# Reading the interface between a minibinder and a putative acetyltransferase

The target, a putative acetyltransferase from Alphaproteobacteria: MKVRDGTDADGGQVAGLVHHISGEFAGCDLFDRALRDDLRAPGSTFAALRGGFWVAEDDRAGGLAGCVALAATDRPDTFELRHLYVLPQCRGTGVAVRLLALAVRHAREAGAHRIELWADTRLRSGQRFWERHGFVRLPGTRPAGNGEEVRYALMLDRACPPGSALSPSRSWRNPSAPAAPLRCRASHGPRRRPGPLH

The starting binder, 89 residues long: DKELEKILKDFQEALKKKDFFDLFEAFFQFKKWSERNGPDKKAEKILEDALVKEIEKGDASPKDSNSLIFALMFVNKKVGKEYERKANS

In silico complex, binder last:
Amino acid sequence: MKVRDGTDADGGQVAGLVHHISGEFAGCDLFDRALRDDLRAPGSTFAALRGGFWVAEDDRAGGLAGCVALAATDRPDTFELRHLYVLPQCRGTGVAVRLLALAVRHAREAGAHRIELWADTRLRSGQRFWERHGFVRLPGTRPAGNGEEVRYALMLDRACPPGSALSPSRSWRNPSAPAAPLRCRASHGPRRRPGPLH
Amino acid sequence: DKELEKILKDFQEALKKKDFFDLFEAFFQFKKWSERNGPDKKAEKILEDALVKEIEKGDASPKDSNSLIFALMFVNKKVGKEYERKANS
């Protein structure tokens, strides 16, 4: 799989990705607001927010295996990570880690000190993924449809070598990990959707 | 049902324009409608047949073909996976 900058031409396939993933969570309102106008023209939209949009290609079909977005916030040292989605069949391959690394690199190059995100508490594998990759859960919750979201932050250390905390790890196959942070294949059936991560 | 008729119209219009963002919006609205009203087999057949016809024309770009197959999996997972397998062989 190949990761690249996302463009506005990717908007239709990103919408398809979101709806494909939403099918794993029938009866859950998690994705009622997932497909937003910010994904119609994602390249230009997230560039205008001083962030970025990145995609992973499935080389065999020319389709998308995953995506991630990053937007600056009203706090000049902080970026917000949004829309980290990976196709079920592409999970456990390191795609999410590679996409995250691109977003973190962008934030570091822009001089940011932290990345924040909101994670849906119904998506335990997403929360485990964030914690495994250095995100710390912050206090407090906010409502999200009929559920709740919690906030995570990754602190960007300027002394940290480029890519050290951000390097693709052996991700979900790492022996130091008690379970894959992404939704594993064994629990893939009608799977819960990630908020910012599946 | 006037709401269902609008959803099907929006779907057909998006398919004609090759506007896949609007196509998946129409599918989201169909899903919400179905949750309130129960499944409608005629509507599902209309969506399935239109998508299969478009795929079988064979003139879609690889990205458009992928988007059509994703939409087909939403309507009929078994049929959609069969077309995905054919596209990858």

The site centres on a target helix carrying G12, Q13, A15, G16 and H19, whose glycines and alanine leave room for large side chains. Nearby lie the target's hydrophobic F31, L35 and L39 and its charged D32 and R40. The binder meets this surface mainly with helices 2 and 4.

Every structure and outcome here is a computed prediction, and no binding has been measured. Each mutant is built from, and compared with, the best design so far, the incumbent.

## 1. F24P

Binder F24, in helix 2, lies against target A15, G16 and H19, with a backbone hydrogen bond to H19. Would F24P bind any differently from the starting design?

Yes, more weakly, by prediction, so F24 stays. The mutant cannot be placed reliably on the target. Proline probably both removes useful surface and disturbs the helix.

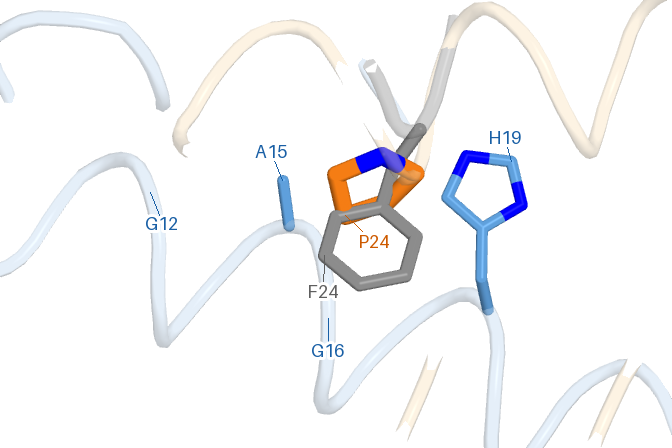
F24P laid onto the earlier design's pose, with the old side chain gray, the new one orange, and target G12, A15, G16 and H19 blue. Each close-up shows one of several predicted models, with close polar atoms joined by dashes; the description keeps to bonds found in a majority of the models.

## 2. M73I

Binder M73, in helix 4, only grazes target H20. Can we order M73I without worrying about losing binding?

Yes, binding is expected to improve, and this mutant becomes the incumbent. Isoleucine also just grazes H20, while binder F28 stops resting on target D32. These contacts do not explain the gain.

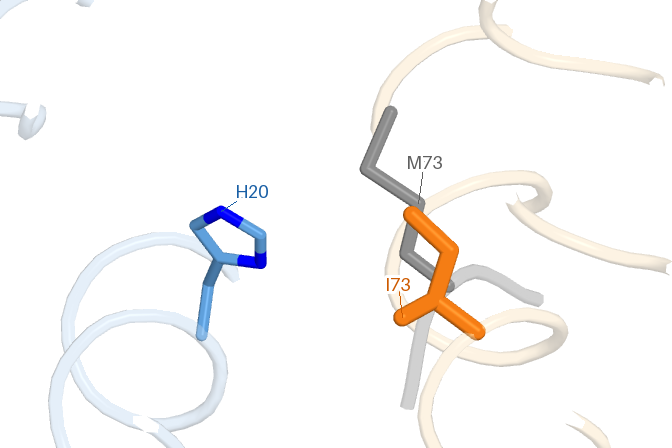
M73I beside target H20.

## 3. F21Y

Binder F21, in helix 2, nestles among target A15, R36, L39 and R40. Is it correct to say that F21Y outperforms the incumbent?

No, it is predicted to underperform badly and is set aside. No trustworthy bound arrangement emerges. This largely hydrophobic spot may fit phenylalanine too closely to accept an added hydroxyl.

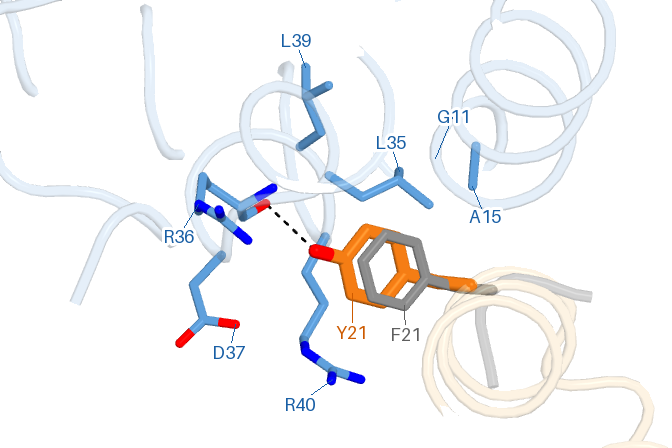
F21Y among target A15, L35, R36, L39 and R40.

## 4. K63L

Binder K63, in helix 4, leans on target Q13 and shares a backbone hydrogen bond with it. It also forms a salt bridge with target E57, though it sits near the target's like-charged R4. Judge K63L: does binding drop?

Yes, predicted binding drops sharply, and lysine stays. The mutant's position on the target is uncertain. Leucine would remove any repulsion from R4, but this polar patch seems to prefer a long, charged side chain.

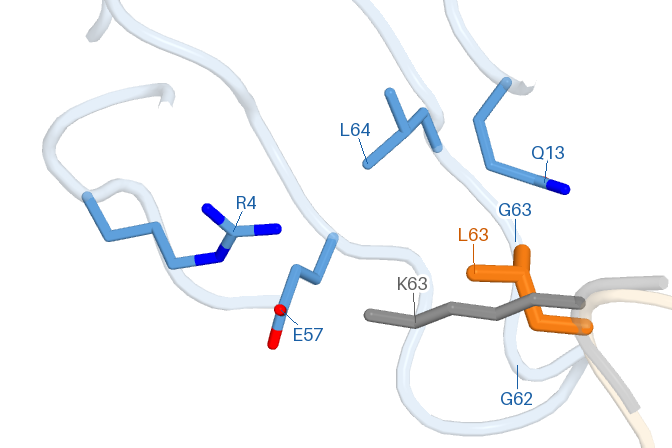
K63L laid onto the earlier design's pose, near target R4, Q13 and E57.

## 5. F21V

Return to binder F21 and its seat against target A15, R36, L39 and R40. Could you say whether F21V is a favourable swap?

It is strongly unfavourable in the prediction, so the incumbent stands. The modelling finds no dependable placement. Valine is hydrophobic, but probably too short to fill the space the ring occupies.

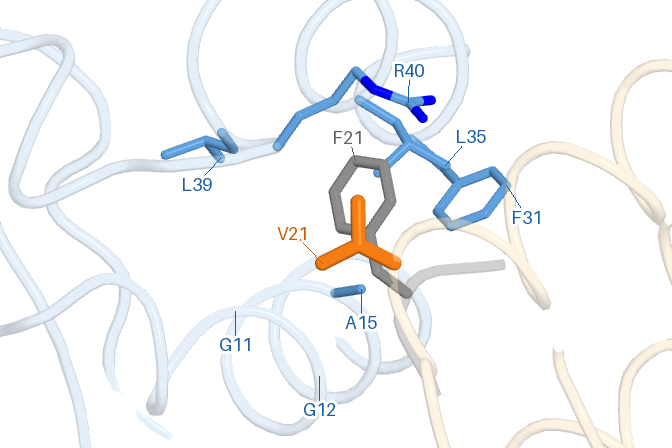
F21V among target A15, L35, L39 and R40.

## 6. F28H and F74P

Binder F28, in helix 2, touches target D29, F31 and R36, while binder F74, in helix 4, rests on target H19. True or false: F28H with F74P makes a weaker binder?

False: it is predicted to be stronger, and both swaps carry forward. Binder H28 keeps only the packing against target F31, and P74 scarcely reaches H19. Histidine may suit the charged surroundings better, or removing the ring at 74 may ease crowding, but neither swap can be credited alone.

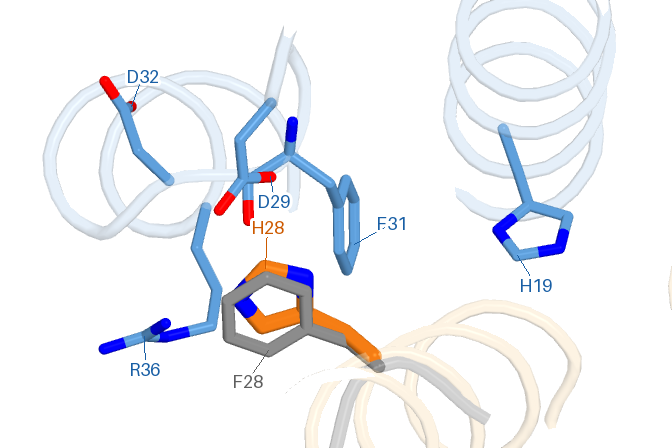
F28H with target H19, D29, F31, D32 and R36.

## 7. F27L

Binder F27, in helix 2, presses against target H19. Would F27L bind any differently from the incumbent?

Yes, much more strongly, as computed, and it takes over. Leucine still meets H19. Elsewhere, binder D19 gains a salt bridge to target R40, binder H28 hydrogen-bonds to target D32, and binder F21 trades target R36 for L35. Binder E25 loses its packing on target R36, and binder K32 its salt bridge to target D29. The smaller side chain plausibly lets helix 2 settle into a better position.

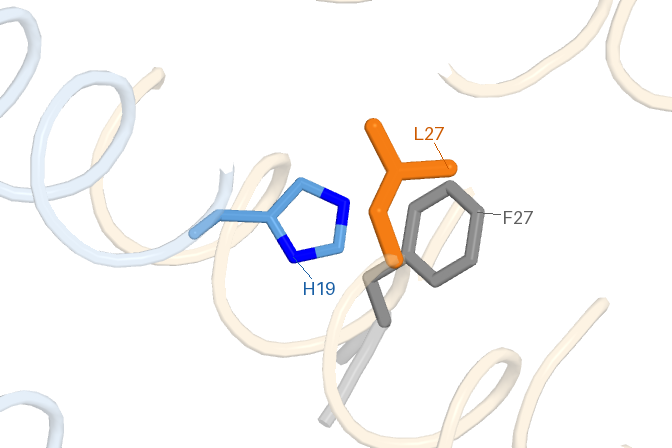
F27L beside target H19.

## 8. N66H

Binder N66, in helix 4, makes only glancing contact with target Q13, A61 and G63. Can we order N66H without fear of losing binding?

Yes, predicted binding improves, and we have a new incumbent. Histidine hydrogen-bonds to the backbone of target A61 and lies along A61, G62 and G63. A flat, polar ring seems well suited to the exposed backbone of this glycine-rich loop.

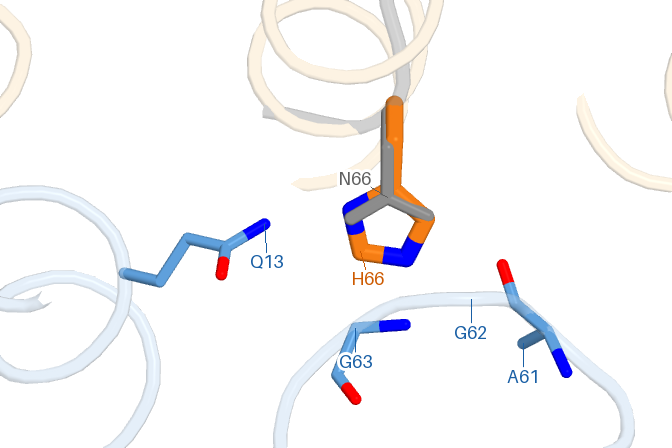
N66H with target Q13, A61, G62 and G63.

## 9. S67N and F70M

In binder helix 4, S67 brushes target Q13, and F70 covers target G16, H20 and L87. Is it correct that S67N with F70M outperforms the incumbent?

No, the pair is predicted to underperform and is dropped. Binder N67 only skims target G12 and Q13, and M70 retains just H20. Contacts along helix 2 also shift, with binder L27 leaving target H19. Lost aromatic coverage is a plausible cause, though the two swaps are not separated.

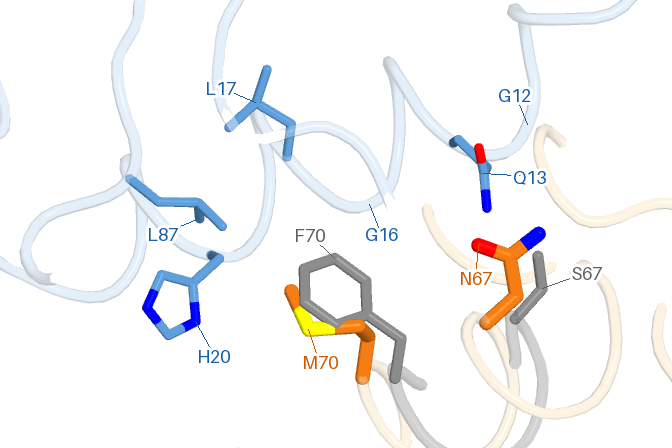
F70M and S67N with target G12, Q13, G16, H20 and L87.

## 10. S67Y

Binder S67 still has only its faint contact with target Q13. Judge S67Y: does binding drop?

Yes, computed binding drops steeply, so serine stays. Tyrosine lies against Q13 and hydrogen-bonds to its side chain and backbone, while binder K63 loses its packing on Q13 and its hydrogen bond to the backbone of target A9. The rigid ring may be too bulky here, whatever bonds it adds.

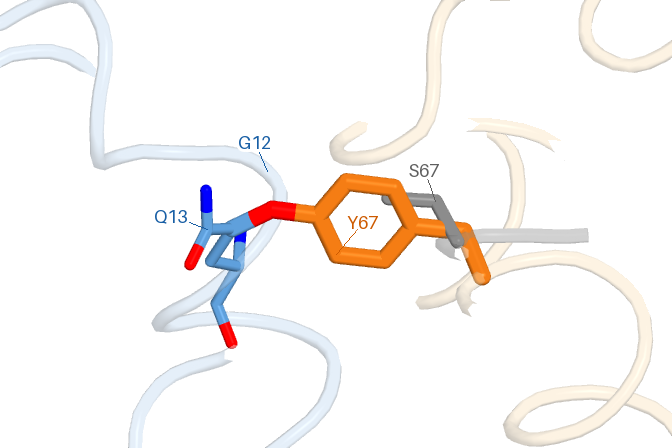
S67Y beside target G12 and Q13.

## 11. N88Q

Binder N88, in helix 5, just reaches target R60 and A61. Would you call N88Q a favourable swap?

It is predicted to be neutral, and the incumbent remains. Glutamine touches the same residues just as lightly, so a slightly longer amide probably matters little at this edge.

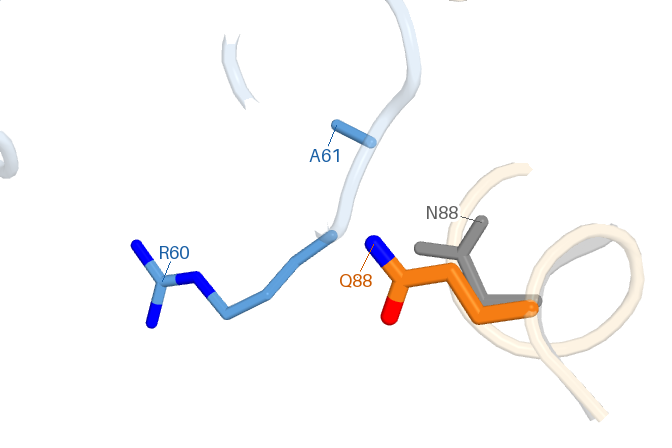
N88Q near target R60 and A61.

## 12. K31S and S67Q

Binder K31, in helix 2, lies across target H19 and S22 and hydrogen-bonds to the S22 backbone; binder S67 skims target Q13. True or false: K31S with S67Q weakens binding?

False: predicted binding barely shifts, and neither swap is kept. Binder S31 hardly reaches H19, while Q67 rests on Q13. Binder K63 loses the same contacts as with S67Y, so that loss alone is unlikely to explain the tyrosine result. New contacts, including binder F21 with target G11 and binder E25 with target L35, may compensate here.

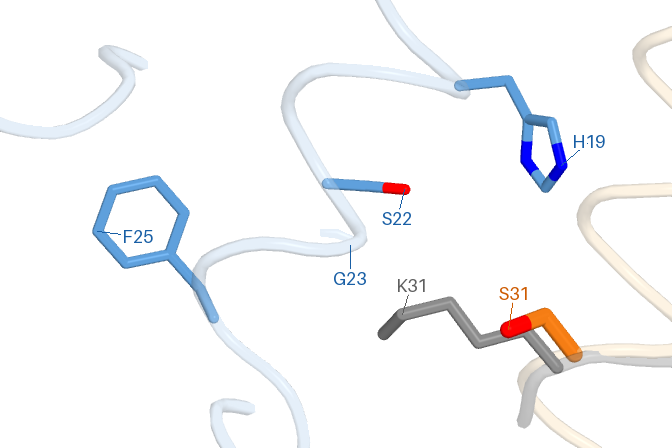
K31S with target H19, S22, G23 and F25.

## 13. F24Y and H66N

Binder F24 covers target A15, G16 and H19, and binder H66 lines the target loop from A61 to G63. Would F24Y with H66N bind any differently from the incumbent?

Yes, far more weakly, by prediction, and the pair is discarded. Binder Y24 keeps the same partners, while N66 keeps the hydrogen bond to the A61 backbone but loses the loop packing. Undoing the helpful N66H swap likely explains part of the fall; the tyrosine hydroxyl may add to it.

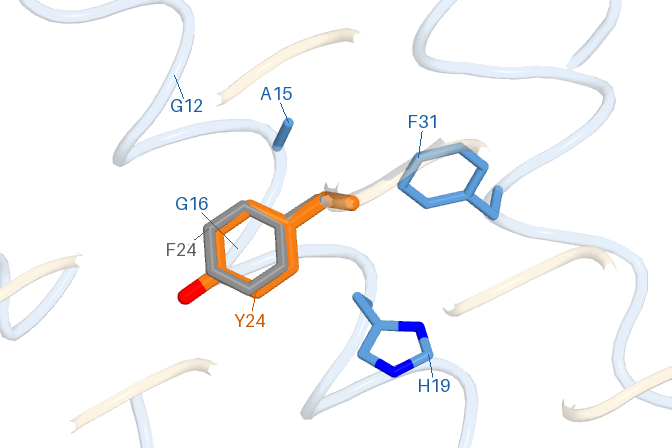
F24Y with target A15, G16 and H19.

## 14. F21I

Binder F21 now sits against target A15, L35, L39 and R40. Can we order F21I without worrying about losing binding?

No, binding is expected to drop, so F21 stays. Isoleucine holds target L39 and R40 and reaches G11, but gives up A15 and L35; binder K32 also loses its salt bridge to target D32. Together with tyrosine and valine, this suggests that the spot rewards phenylalanine's shape as well as its hydrophobicity.

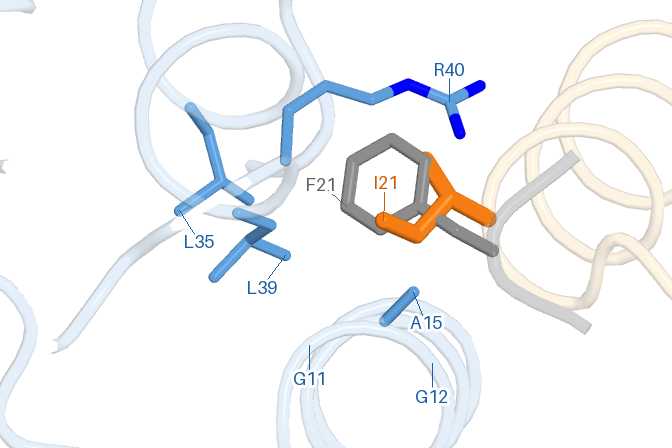
F21I among target G11, A15, L35, L39 and R40.

## 15. K31A

Binder K31 still spans target H19 and S22, with its hydrogen bond to the S22 backbone. Is it correct that K31A outperforms the incumbent?

No, predicted performance is on par, and lysine stays. Alanine only brushes H19, while binder E25 gains packing and a backbone hydrogen bond at target L35. As the serine mutant also suggests, the lysine's contacts appear dispensable.

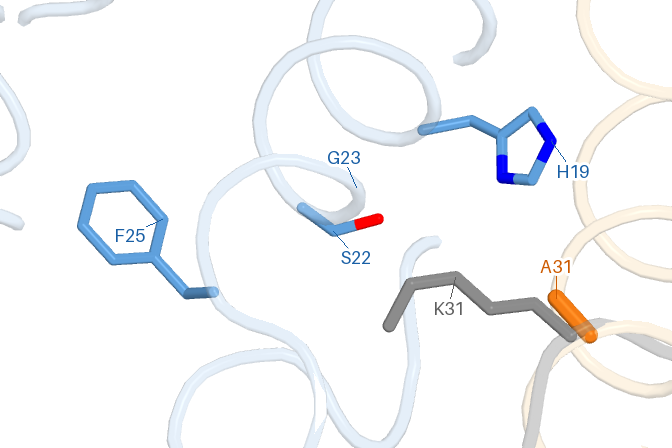
K31A with target H19, S22, G23 and F25.

## 16. D19E and F24V

Binder D19, in a loop, forms a salt bridge with target R40, and binder F24 lies over target A15, G16 and H19. Judge D19E with F24V: does binding drop?

Yes, modelled binding drops a long way, and neither swap is kept. Binder E19 has no stable target contact, although V24 retains the ring's partners and adds target F31. Binder L27 also leaves target H19. The lost salt bridge, valine's smaller surface or both could be responsible.

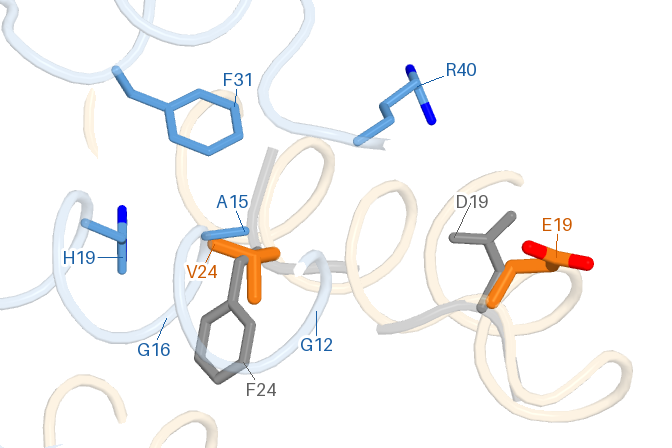
F24V and D19E with target A15, G16, H19, F31 and R40.

## What the target asks of a binder

The best design overall is the mutant from trial 8, which carries F27L, F28H, N66H, M73I and F74P and is predicted to bind far better than the start.

Its sequence: DKELEKILKDFQEALKKKDFFDLFEALHQFKKWSERNGPDKKAEKILEDALVKEIEKGDASPKDSHSLIFALIPVNKKVGKEYERKANS

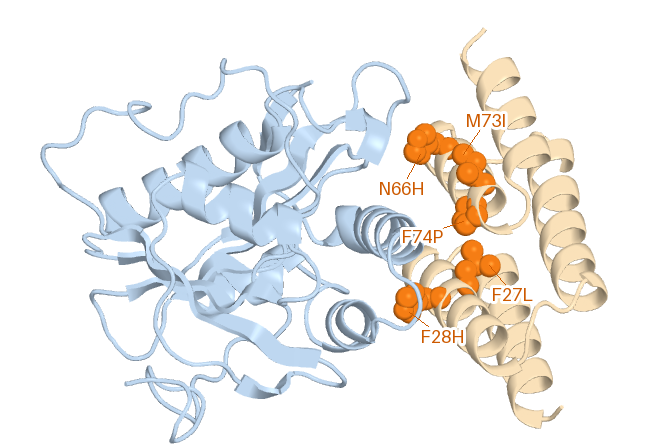
The whole final complex, with the target pale blue, the binder pale orange and the side chains that differ from the start as orange spheres.

In this confidently modelled interface, binder F21 sits against target A15, L35, L39 and R40, binder F24 over target A15, G16 and H19, and binder F70 over target G16, H20 and L87. The predictions favour phenylalanine at all three, most clearly at 21, since the tests at 24 and 70 involve proline or a second swap. Beside target H19, they prefer leucine to phenylalanine at binder position 27.

Around that core, they favour polar partners: binder D19 and D22 at target R40, binder K63 by target Q13, and binder H66 along the target's A61 loop. Binder H28 and P74 are supported only as a pair, and I73 helps for no evident reason. Binder positions 31 and 88 look tolerant of the swaps tried.

The predictions argue against shrinking or hydroxylating the binder's ring at 21, and against proline at 24, leucine at 63 or tyrosine at 67. They favour side chains that fit the available space, and an added contact alone is no promise of improvement.